Reshaping a minibinder for a peptidase C39-like domain

A tryptophan flanked by two prolines marks one loop of the target, a peptidase C39-like domain-containing protein from Nocardioides. Around it lie more aromatic rings and several arginines. Nothing here is measured in a lab: both the structures and the outcomes are computed.

Target sequence: MTGGAPLPFGPALRQPDQRSCGAAVVVVARMLDDAAYAERALPRFGAEVLAAHRRLTGARDATGALQAPWPRAVGTPPWAVARALPRGPHGVRRARGRFEDLLRAVGHGPAALYVGDRWLPRHVLLAVGRDGDGPAARLGVYDPGSGTVRTLTRDAYADGALPLGRWRRPWFAVLPTRSAQASAASAA

Starting binder: MTEADEAWAREGLAEVADELDDEDEVLLVLVALRVYPEAYPDDPERRERLKRRFFEELREAKRAQ

Predicted structure:
Amino acid sequence: MTGGAPLPFGPALRQPDQRSCGAAVVVVARMLDDAAYAERALPRFGAEVLAAHRRLTGARDATGALQAPWPRAVGTPPWAVARALPRGPHGVRRARGRFEDLLRAVGHGPAALYVGDRWLPRHVLLAVGRDGDGPAARLGVYDPGSGTVRTLTRDAYADGALPLGRWRRPWFAVLPTRSAQASAASAA
Amino acid sequence: MTEADEAWAREGLAEVADELDDEDEVLLVLVALRVYPEAYPDDPERRERLKRRFFEELREAKRAQ
């Protein structure tokens, strides 16, 4: 994959409000995939994320098809993120047992991770890299709350002990389908 | 989240459970149904309309597969 330039992870890529984390993930994924888009979006990142949030939570998806209603105030639904991420198609899977799938996905294209409390997903992360090999491998995730990349370990993921404050439990993994990953692997 | 809200979400899940193909879909539906009471705590008629709309979209998406 020969995608776009490195992004300035940090305050410049912080979500504009607490409900737009899914939209921020989609915008950052597009910026990583498309350097020309990244150039245009970066100076207006907050506005770009808010516009994306409205599109992702509307009655119709990005193709104009009707989609299940989701209150904008509660965040971005996982199926809307799955439809909007580049290098698709993507599917929504429960997060349990998917750490290895996330590690594999970052080699081929974007993947998202929904995390939250006991009852609901509350926050969305973008898997953007990995560090190390084998059992000690760690997952790098863009956290829209800070705009920075954080490291997740296999044990923290499995134990529901993520270092994300109140949002310690993985809920959904938004993963490229096996065919999308196979196509990317052939091109690599 | 109240016990009543969780019961409402679980009853809604039960209405469509035999139409769901796997545990991923079950969890997705449960989460969606939990969202509506949290978003509209004082509007039970709106929750019912949103639930019925959600079920219609789910069924349409499955027919298109």
């Amino acid at each position: 994959m020969t995608g776009g330039a490195p992004l300035p992870f940090g305050p410049a890529l912080r979500q504009p409000d607490q409900r737009s984390c899914g939209a921020a993930v989609v915008v950052v994924a597009r910026m990583l995939d498309d350097a020309a888009y990244a150039e245009r979006a970066l100076p207006r990142f907050g506005a770009e994320v808010l516009a994306a949030h409205r599109r992702l939570t509307g009655a119709r998806d990005a193709t104009g098809a009707l989609q299940a209603p989701w209150p904008r105030a509660v965040g971005t639904p996982p199926w809307a993120v799955a439809r909007a991420l580049p290098r698709g198609p993507h599917g929504v899977r429960r997060a349990r047992g998917r750490f290895e799938d996330l590690l594999r996905a970052v080699g081929h294209g974007p993947a998202a991770l929904y995390v939250g409390d006991r009852w609901l997903p509350r926050h969305v992360l973008l898997a953007v890299g990995r560090d190390g090999d084998g059992p000690a491998a760690r997952l790098g995730v863009y956290d829209p709350g800070s705009g920075t990349v954080r490291t997740l370990t296999r044990d923290a993921y499995a134990d529901g002990a993520l270092p994300l404050g109140r949002w310690r439990r993985p809920w959904f993994a938004v993963l490229p389908t096996r065919s999308a990953q196979a196509s990317a692997a052939s091109a690599a | 989240m109240t016990e009543a809200d969780e019961a409402w979400a679980r009853e809604g899940l039960a209405e469509v459970a035999d139409e769901l193909d796997d545990e991923d879909e079950v969890l997705l539906v449960l989460v969606a149904l939990r969202v509506y009471p949290e978003a509209y705590p004082d509007d039970p008629e709106r929750r019912e309309r949103l639930k019925r709309r959600f079920f219609e979209e789910l069924r349409e998406a499955k027919r298109a597969q």

The 65-residue binder lays its second helix across the site, with its first and third helices touching the edges. Each step makes replacements in the binder and is compared with the running best, initially this starting design.

What do Arg53Met and Phe54Asp do in the third helix?

Result: The modelled interface deteriorates sharply. Arg53 originally rests against target Pro69, and Phe54 against target Ala68 and Trp79. The variant has no reliable placement, so its contacts are unknown. A carboxylate probably suits that nonpolar patch poorly, though either replacement could be responsible.

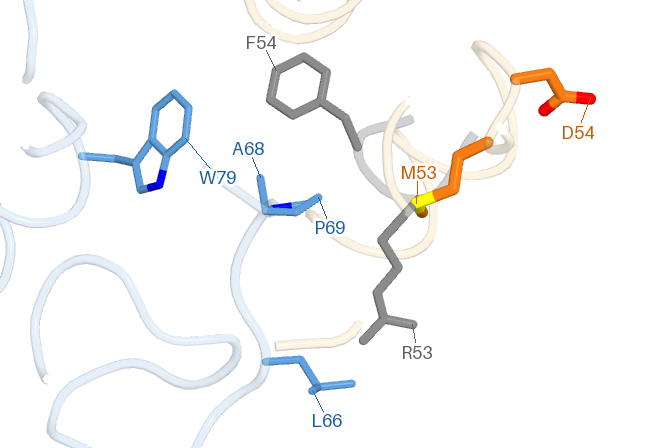
Phe54Asp and Arg53Met, overlaid on the earlier pose near target Ala68, Pro69 and Trp79, with old side chains gray, new ones orange and target residues blue. Each close-up shows one of several predicted models, with close polar atoms joined by dashes; the discussion ignores those that don't recur across predictions.

How do Asp24Asn and Leu27Lys fare in the second helix?

Result: The pair is computed to be highly unfavorable, leaving no dependable pose. Asp24 forms a salt bridge with target Arg93 and a hydrogen bond to the backbone of target Arg94, while Leu27 lies against target Arg94, Trp171 and Phe172. Removing a negative charge and adding a positive one plausibly works poorly beside arginines.

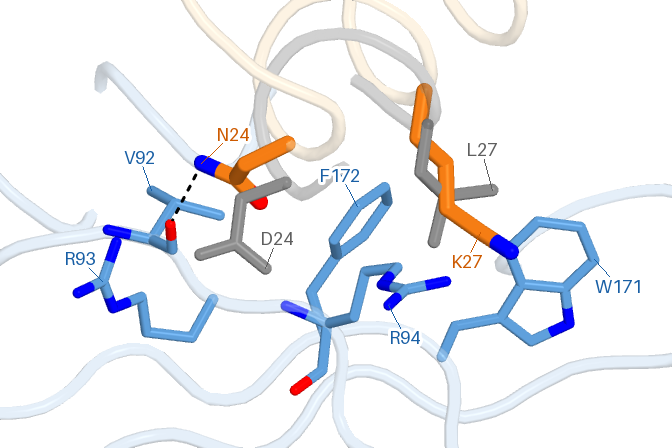
Leu27Lys and Asp24Asn near target Arg93, Arg94, Trp171 and Phe172.

What about Glu23Phe with Leu27Tyr?

Result: Here the modelled interface deteriorates greatly, and the binder's position becomes uncertain. Phenylalanine cannot keep Glu23's salt bridge to target Arg94, and tyrosine may crowd the space that Leu27 fills. Their effects cannot be separated.

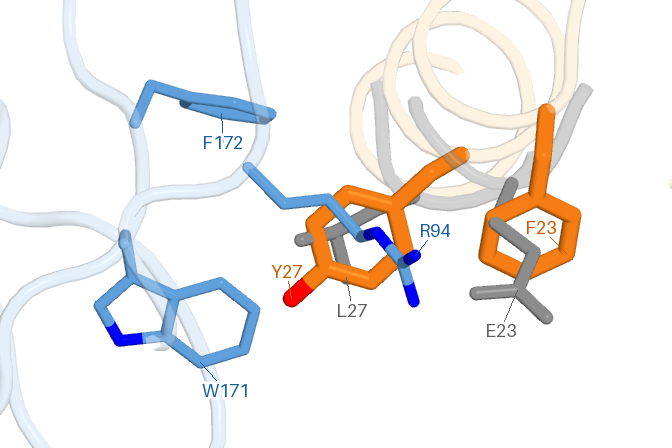
Leu27Tyr and Glu23Phe near target Arg94, Trp171 and Phe172.

What follows from Glu6Arg in the first helix and Phe54Ile in the third?

Result: The computed outcome is strongly unfavorable, with no trustworthy pose. In the running best, Glu6 touches target Trp119. Arginine reverses its charge, while branched isoleucine may fail to mimic the flat ring of Phe54 beside target Trp79.

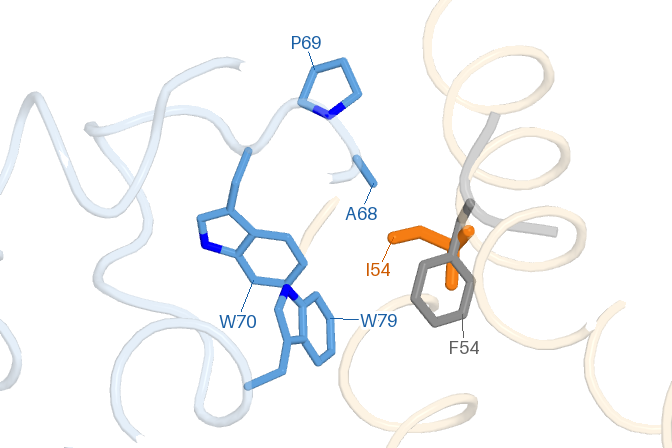
Phe54Ile near target Ala68, Pro69, Trp70 and Trp79.

How does the design respond to Phe54Tyr and Glu57Leu?

Result: The modelled interface improves, and both replacements enter the running best. Tyr54 only grazes target Leu66, Pro69 and Trp79. Position 57 moves from target Gln67 and Ala68 to Leu66, and binder Leu28 gains contact with target Val92. Pairing two leucines may help by burying nonpolar surface, but neither replacement is tested alone.

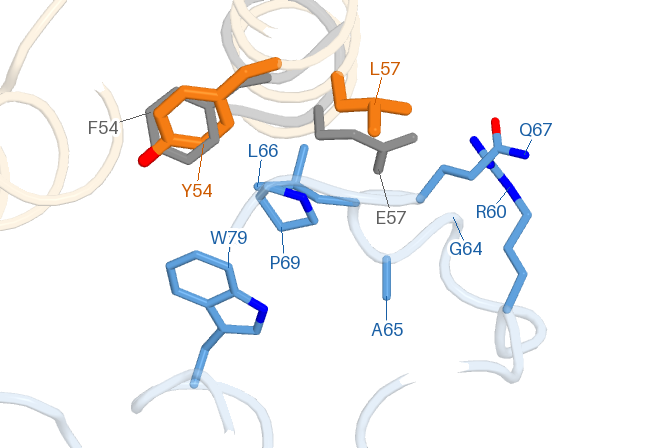
Glu57Leu and Phe54Tyr near target Leu66, Gln67, Pro69 and Trp79.

What happens with Glu6Lys and Arg53Lys?

Result: A steep deterioration of the modelled interface follows, and no pose is convincing. Glu6 touches target Trp119, whereas Arg53 now lacks a steady partner. Both variants with a positive charge at position 6 fare badly, which casts suspicion on that reversal without proving it responsible.

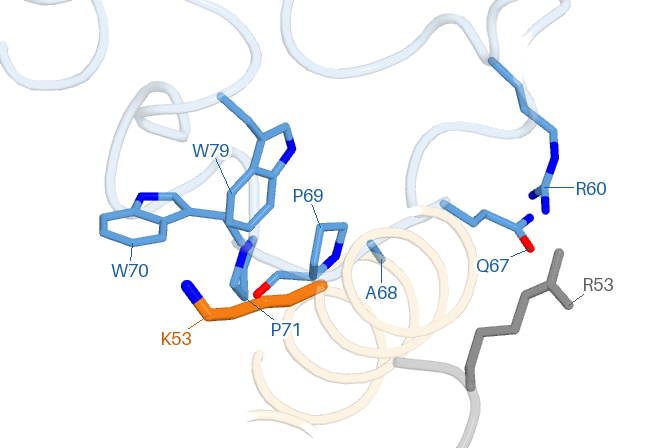
Arg53Lys, overlaid on the earlier pose near target Gln67, Ala68 and Pro69.

What does Ala39Tyr do at the end of the second helix?

Result: This replacement alone is computed to be very unfavorable. Ala39 sets its methyl group against target Pro71. The variant cannot be placed reliably, but a large ring may simply not fit there.

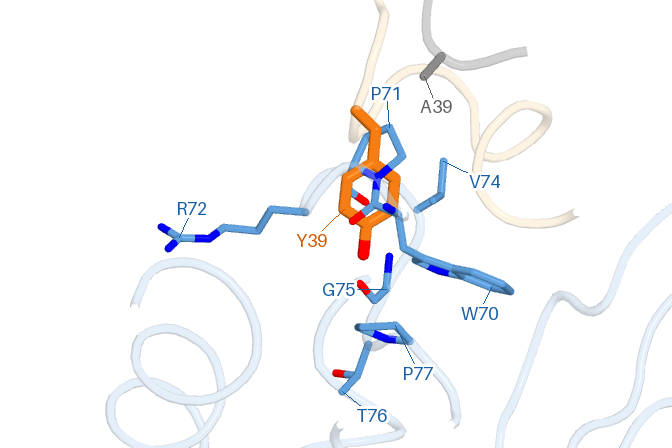
Ala39Tyr, overlaid on the earlier pose near target Trp70, Pro71 and Val74.

And Tyr36Pro together with Glu38Asp?

Result: The modelled interface deteriorates severely, with no settled pose. Tyr36 hydrogen-bonds to the backbone of target Pro69 and leans on target Pro69 and Pro71. Glu38 touches target Leu120 and forms a salt bridge with target Arg122. Proline cannot donate that hydrogen bond and may distort the helix, while the shorter aspartate may not reach the arginine.

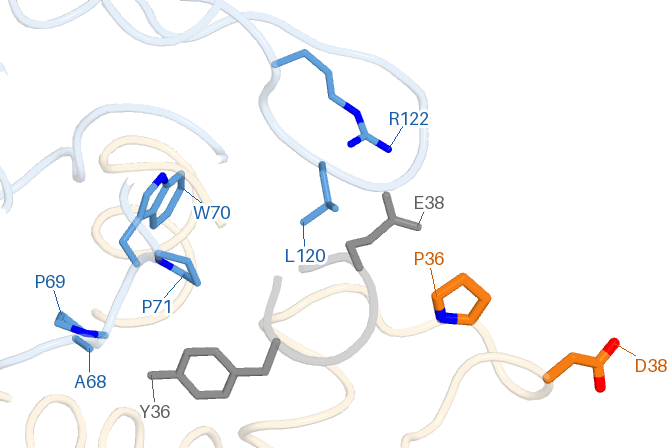
Tyr36Pro and Glu38Asp, overlaid on the earlier pose near target Pro69, Pro71 and Arg122.

What is the effect of Val35Ala in the second helix?

Result: It is computed to be favorable and joins the running best. Val35 presses on target Pro71 and Val74, whereas Ala35 merely brushes target Leu120. Binder Glu25 gains target Leu66 and binder Leu57 gains target Pro69, while binder Leu28 loses target Pro78. The contacts give no clear explanation, though alanine's small size and preference for helices may let the binder settle better.

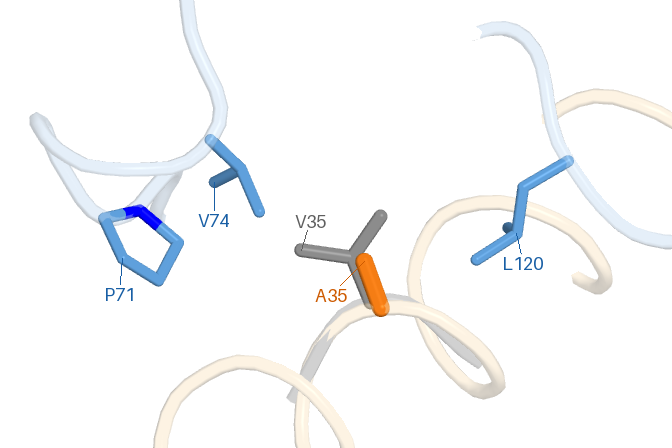
Val35Ala near target Pro71, Val74 and Leu120.

How do Ala35Gln and Glu60Pro compare?

Result: The modelled interface deteriorates markedly, and the pose is unreliable. Glutamine puts a long polar side chain where Ala35 just reaches target Leu120. Glu60 has no steady target contact, but proline there could disrupt the third helix.

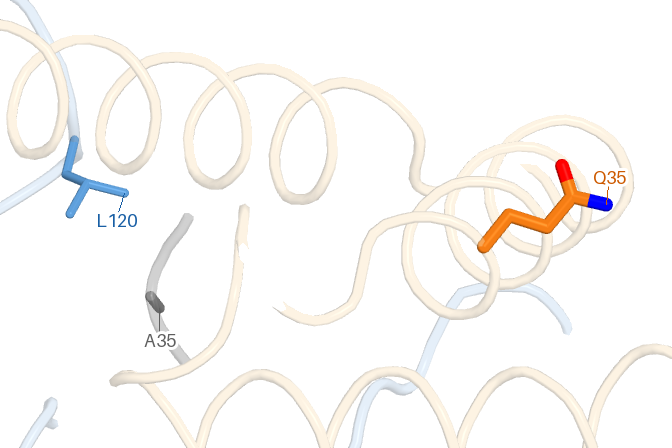
Ala35Gln, overlaid on the earlier pose near target Leu120.

What comes of Asp24Thr and Glu25Val?

Result: Together they are computed to be strongly unfavorable, and no clear pose emerges. Threonine gives up Asp24's salt bridge with target Arg93, and valine shortens the side chain that touches target Leu66. Both new residues branch close to the backbone, which may also destabilize the helix.

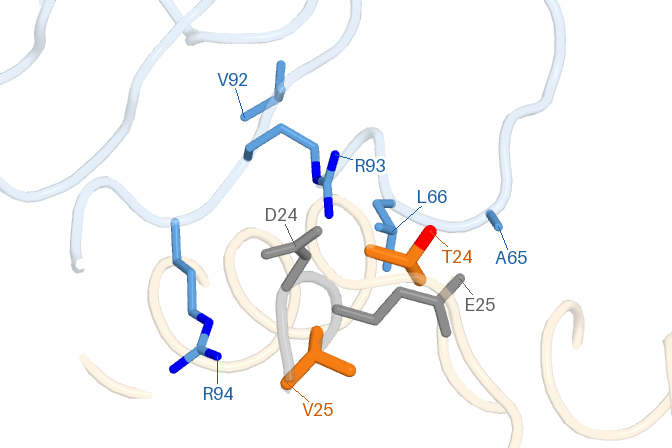
Asp24Thr and Glu25Val, overlaid on the earlier pose near target Leu66, Arg93 and Arg94.

What happens with Glu25Arg and Ala61Gly?

Result: There is a large deterioration in the modelled interface, with the binder's placement in doubt. Glu25 lies against target Leu66, and Ala61 against target Gly64 and Ala65. Added positive charge may be unwelcome near this arginine-rich site, but this step cannot apportion the loss.

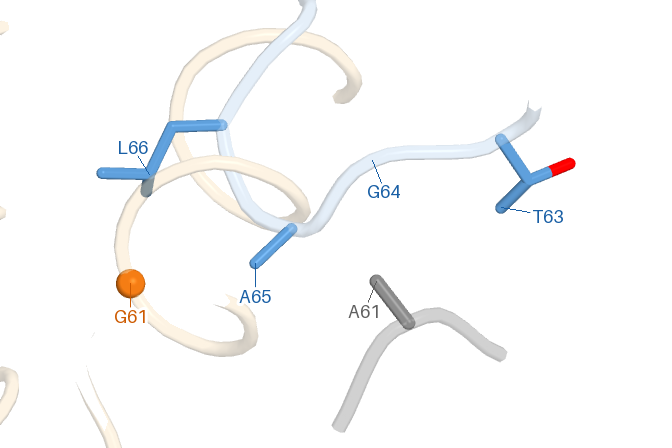
Ala61Gly, overlaid on the earlier pose near target Gly64, Ala65 and Leu66.

How do Glu38Met and Tyr54Trp perform?

Result: The modelled interface deteriorates, though not drastically. Met38 touches target Leu120 but forfeits the salt bridge to target Arg122. Trp54 keeps target Ala68 and Pro69, trading Leu66 and Gln67 for Trp79. Binder Leu57 shifts from target Pro69 to Ala68, and binder Glu25 loses target Leu66. The new packing may not make up for the missing charge pair.

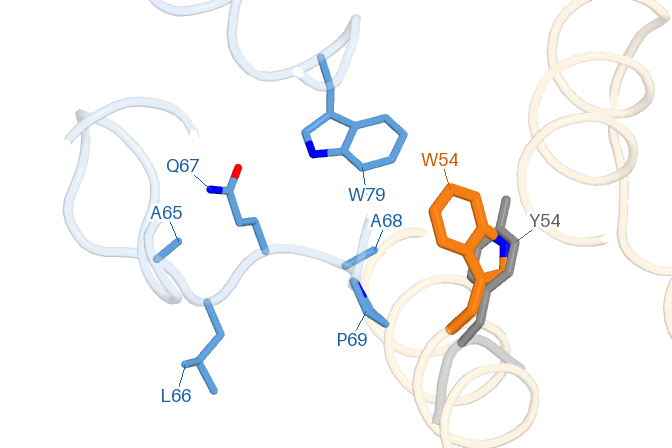
Tyr54Trp near target Leu66, Ala68, Pro69 and Trp79.

What does Arg34Gln do in the second helix?

Result: By itself it is computed to be highly unfavorable. Gln34 keeps the hydrogen bond to the backbone of target Trp119 but loses arginine's packing against target Trp119 and Leu120. Binder Tyr36 gains contact with target Pro69. The hydrogen bond alone appears insufficient: arginine's long chain and flat, charged tip probably matter too.

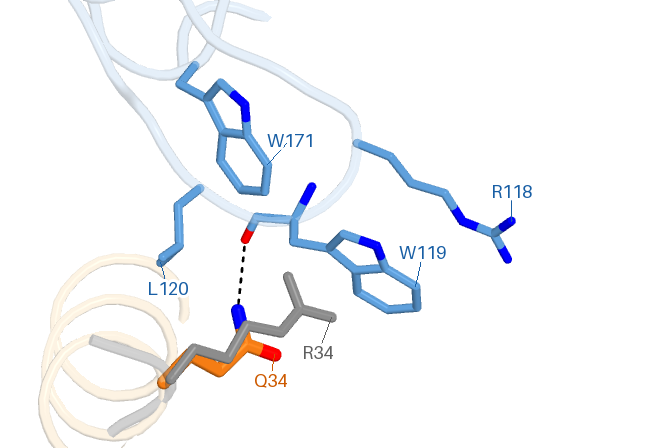
Arg34Gln near target Arg118, Trp119 and Leu120.

And Glu23Lys, near the start of that helix?

Result: The modelled interface is essentially unchanged, so the running best keeps Glu23. Lys23 still touches target Arg94, and binder Asp24 takes over the salt bridge to it, perhaps offsetting the charge reversal. Binder Leu28 and Val31 gain target Pro78 and Trp70, respectively, while binder Glu25 and Leu57 lose target Leu66 and Pro69.

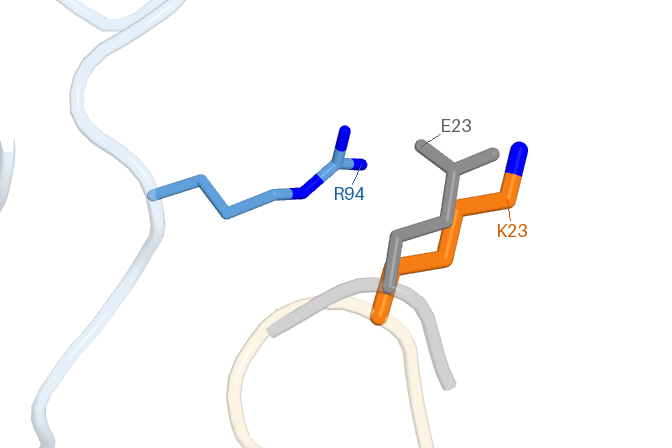
Glu23Lys beside target Arg94.

What do Leu57Ile and Ala61Gly do in the third helix?

Result: The modelled interface improves, and the running best takes both. Position 57 exchanges target Pro69 for Leu66, Gln67 and Ala68, while Gly61 lets go of target Gly64 and Ala65. Binder Leu28 and Val31 gain target Trp70, and Leu28 regains target Pro78. Binder Glu25 and Tyr40 lose target Leu66 and Pro71, respectively. Closer packing around target Trp70 may explain the gain. Since Gly61 is tolerated here, Glu25Arg looks the likelier cause of the earlier loss.

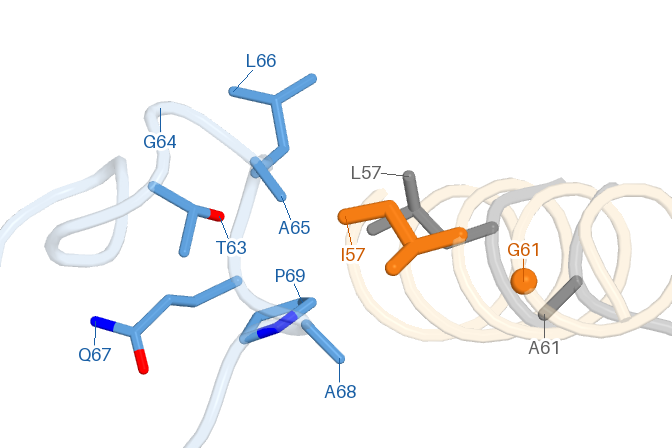
Leu57Ile and Ala61Gly near target Gly64, Ala65, Leu66, Gln67 and Ala68.

What is the outcome of Ala39Gly?

Result: The computed effect is severely unfavorable, leaving the pose unresolved. Ala39 now only skims target Pro71, so lost contact hardly explains this. With tyrosine also faring badly, the position may need a residue that is both small and able to steady the helix end.

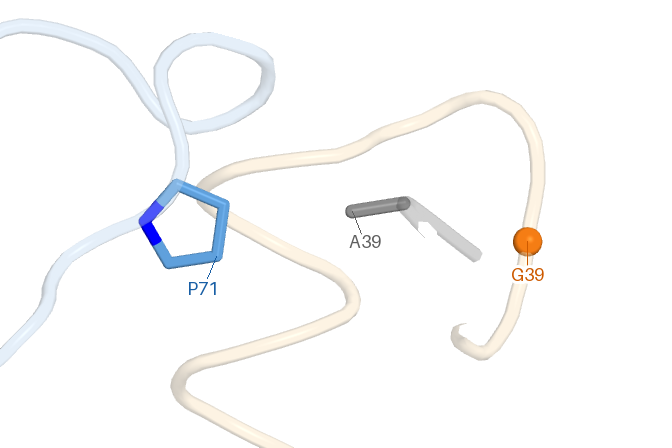
Ala39Gly, overlaid on the earlier pose near target Pro71.

How do Val31Tyr and Arg34Leu fare?

Result: The modelled interface deteriorates heavily. Tyr31 gains target Pro78 and Leu120 but loses Val74 and Trp171. Leu34 keeps target Leu120 but neither touches nor hydrogen-bonds to target Trp119. Binder Leu28 and Ala32 lose target Trp70, and binder Ala35 loses target Pro71. The bulky ring may wedge the helix away, though losing Arg34 is already known to be costly in these models.

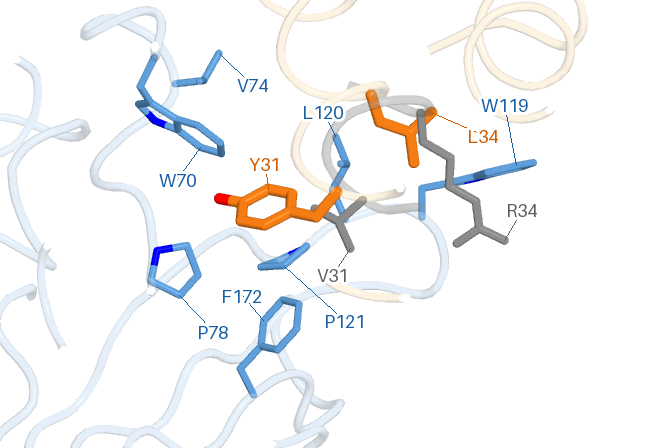
Val31Tyr and Arg34Leu near target Trp70, Val74, Trp119, Leu120 and Phe172.

The best design overall carries Val35Ala, Phe54Tyr, Glu57Ile and Ala61Gly. Its interface is predicted with confidence and is computed to be far more favorable than the starting one.

Final binder: MTEADEAWAREGLAEVADELDDEDEVLLVLVALRAYPEAYPDDPERRERLKRRYFEILREGKRAQ

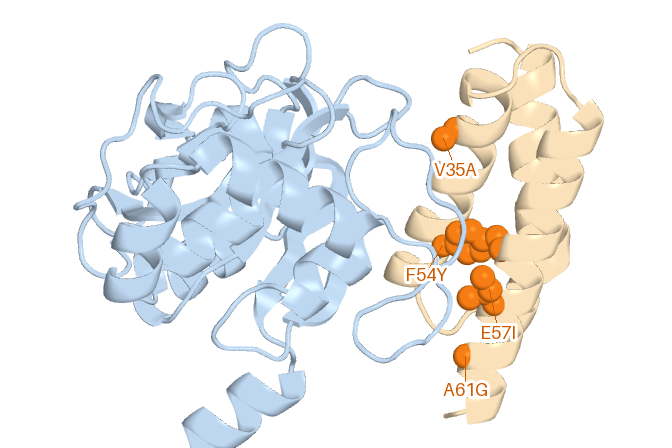
The final complex, with the target pale blue, the binder pale orange and side chains that differ from the start as orange spheres.

For this target, the predictions favor a helix with aliphatic side chains at binder positions 27, 28 and 31, covering target Trp70, Trp79, Trp171 and Phe172. They favor alanine at 35 and 39, near target Pro71, and arginine at 34 to pack and hydrogen-bond at target Trp119. These three preferences rest on single replacements.

With less certainty, they favor acids at binder positions 24 and 38, facing target Arg93 and Arg122, and Tyr36 bonding to the backbone of target Pro69. Along target Leu66 to Pro69, the favored pairing is tyrosine at binder position 54 with isoleucine at 57. Position 23 tolerates a charge reversal. The predictions argue against shortening Arg34, placing glycine or a large ring at 39, and, from paired replacements only, rings at 27 or 31, prolines within the helices, and positive charges at 6, 25 or 27.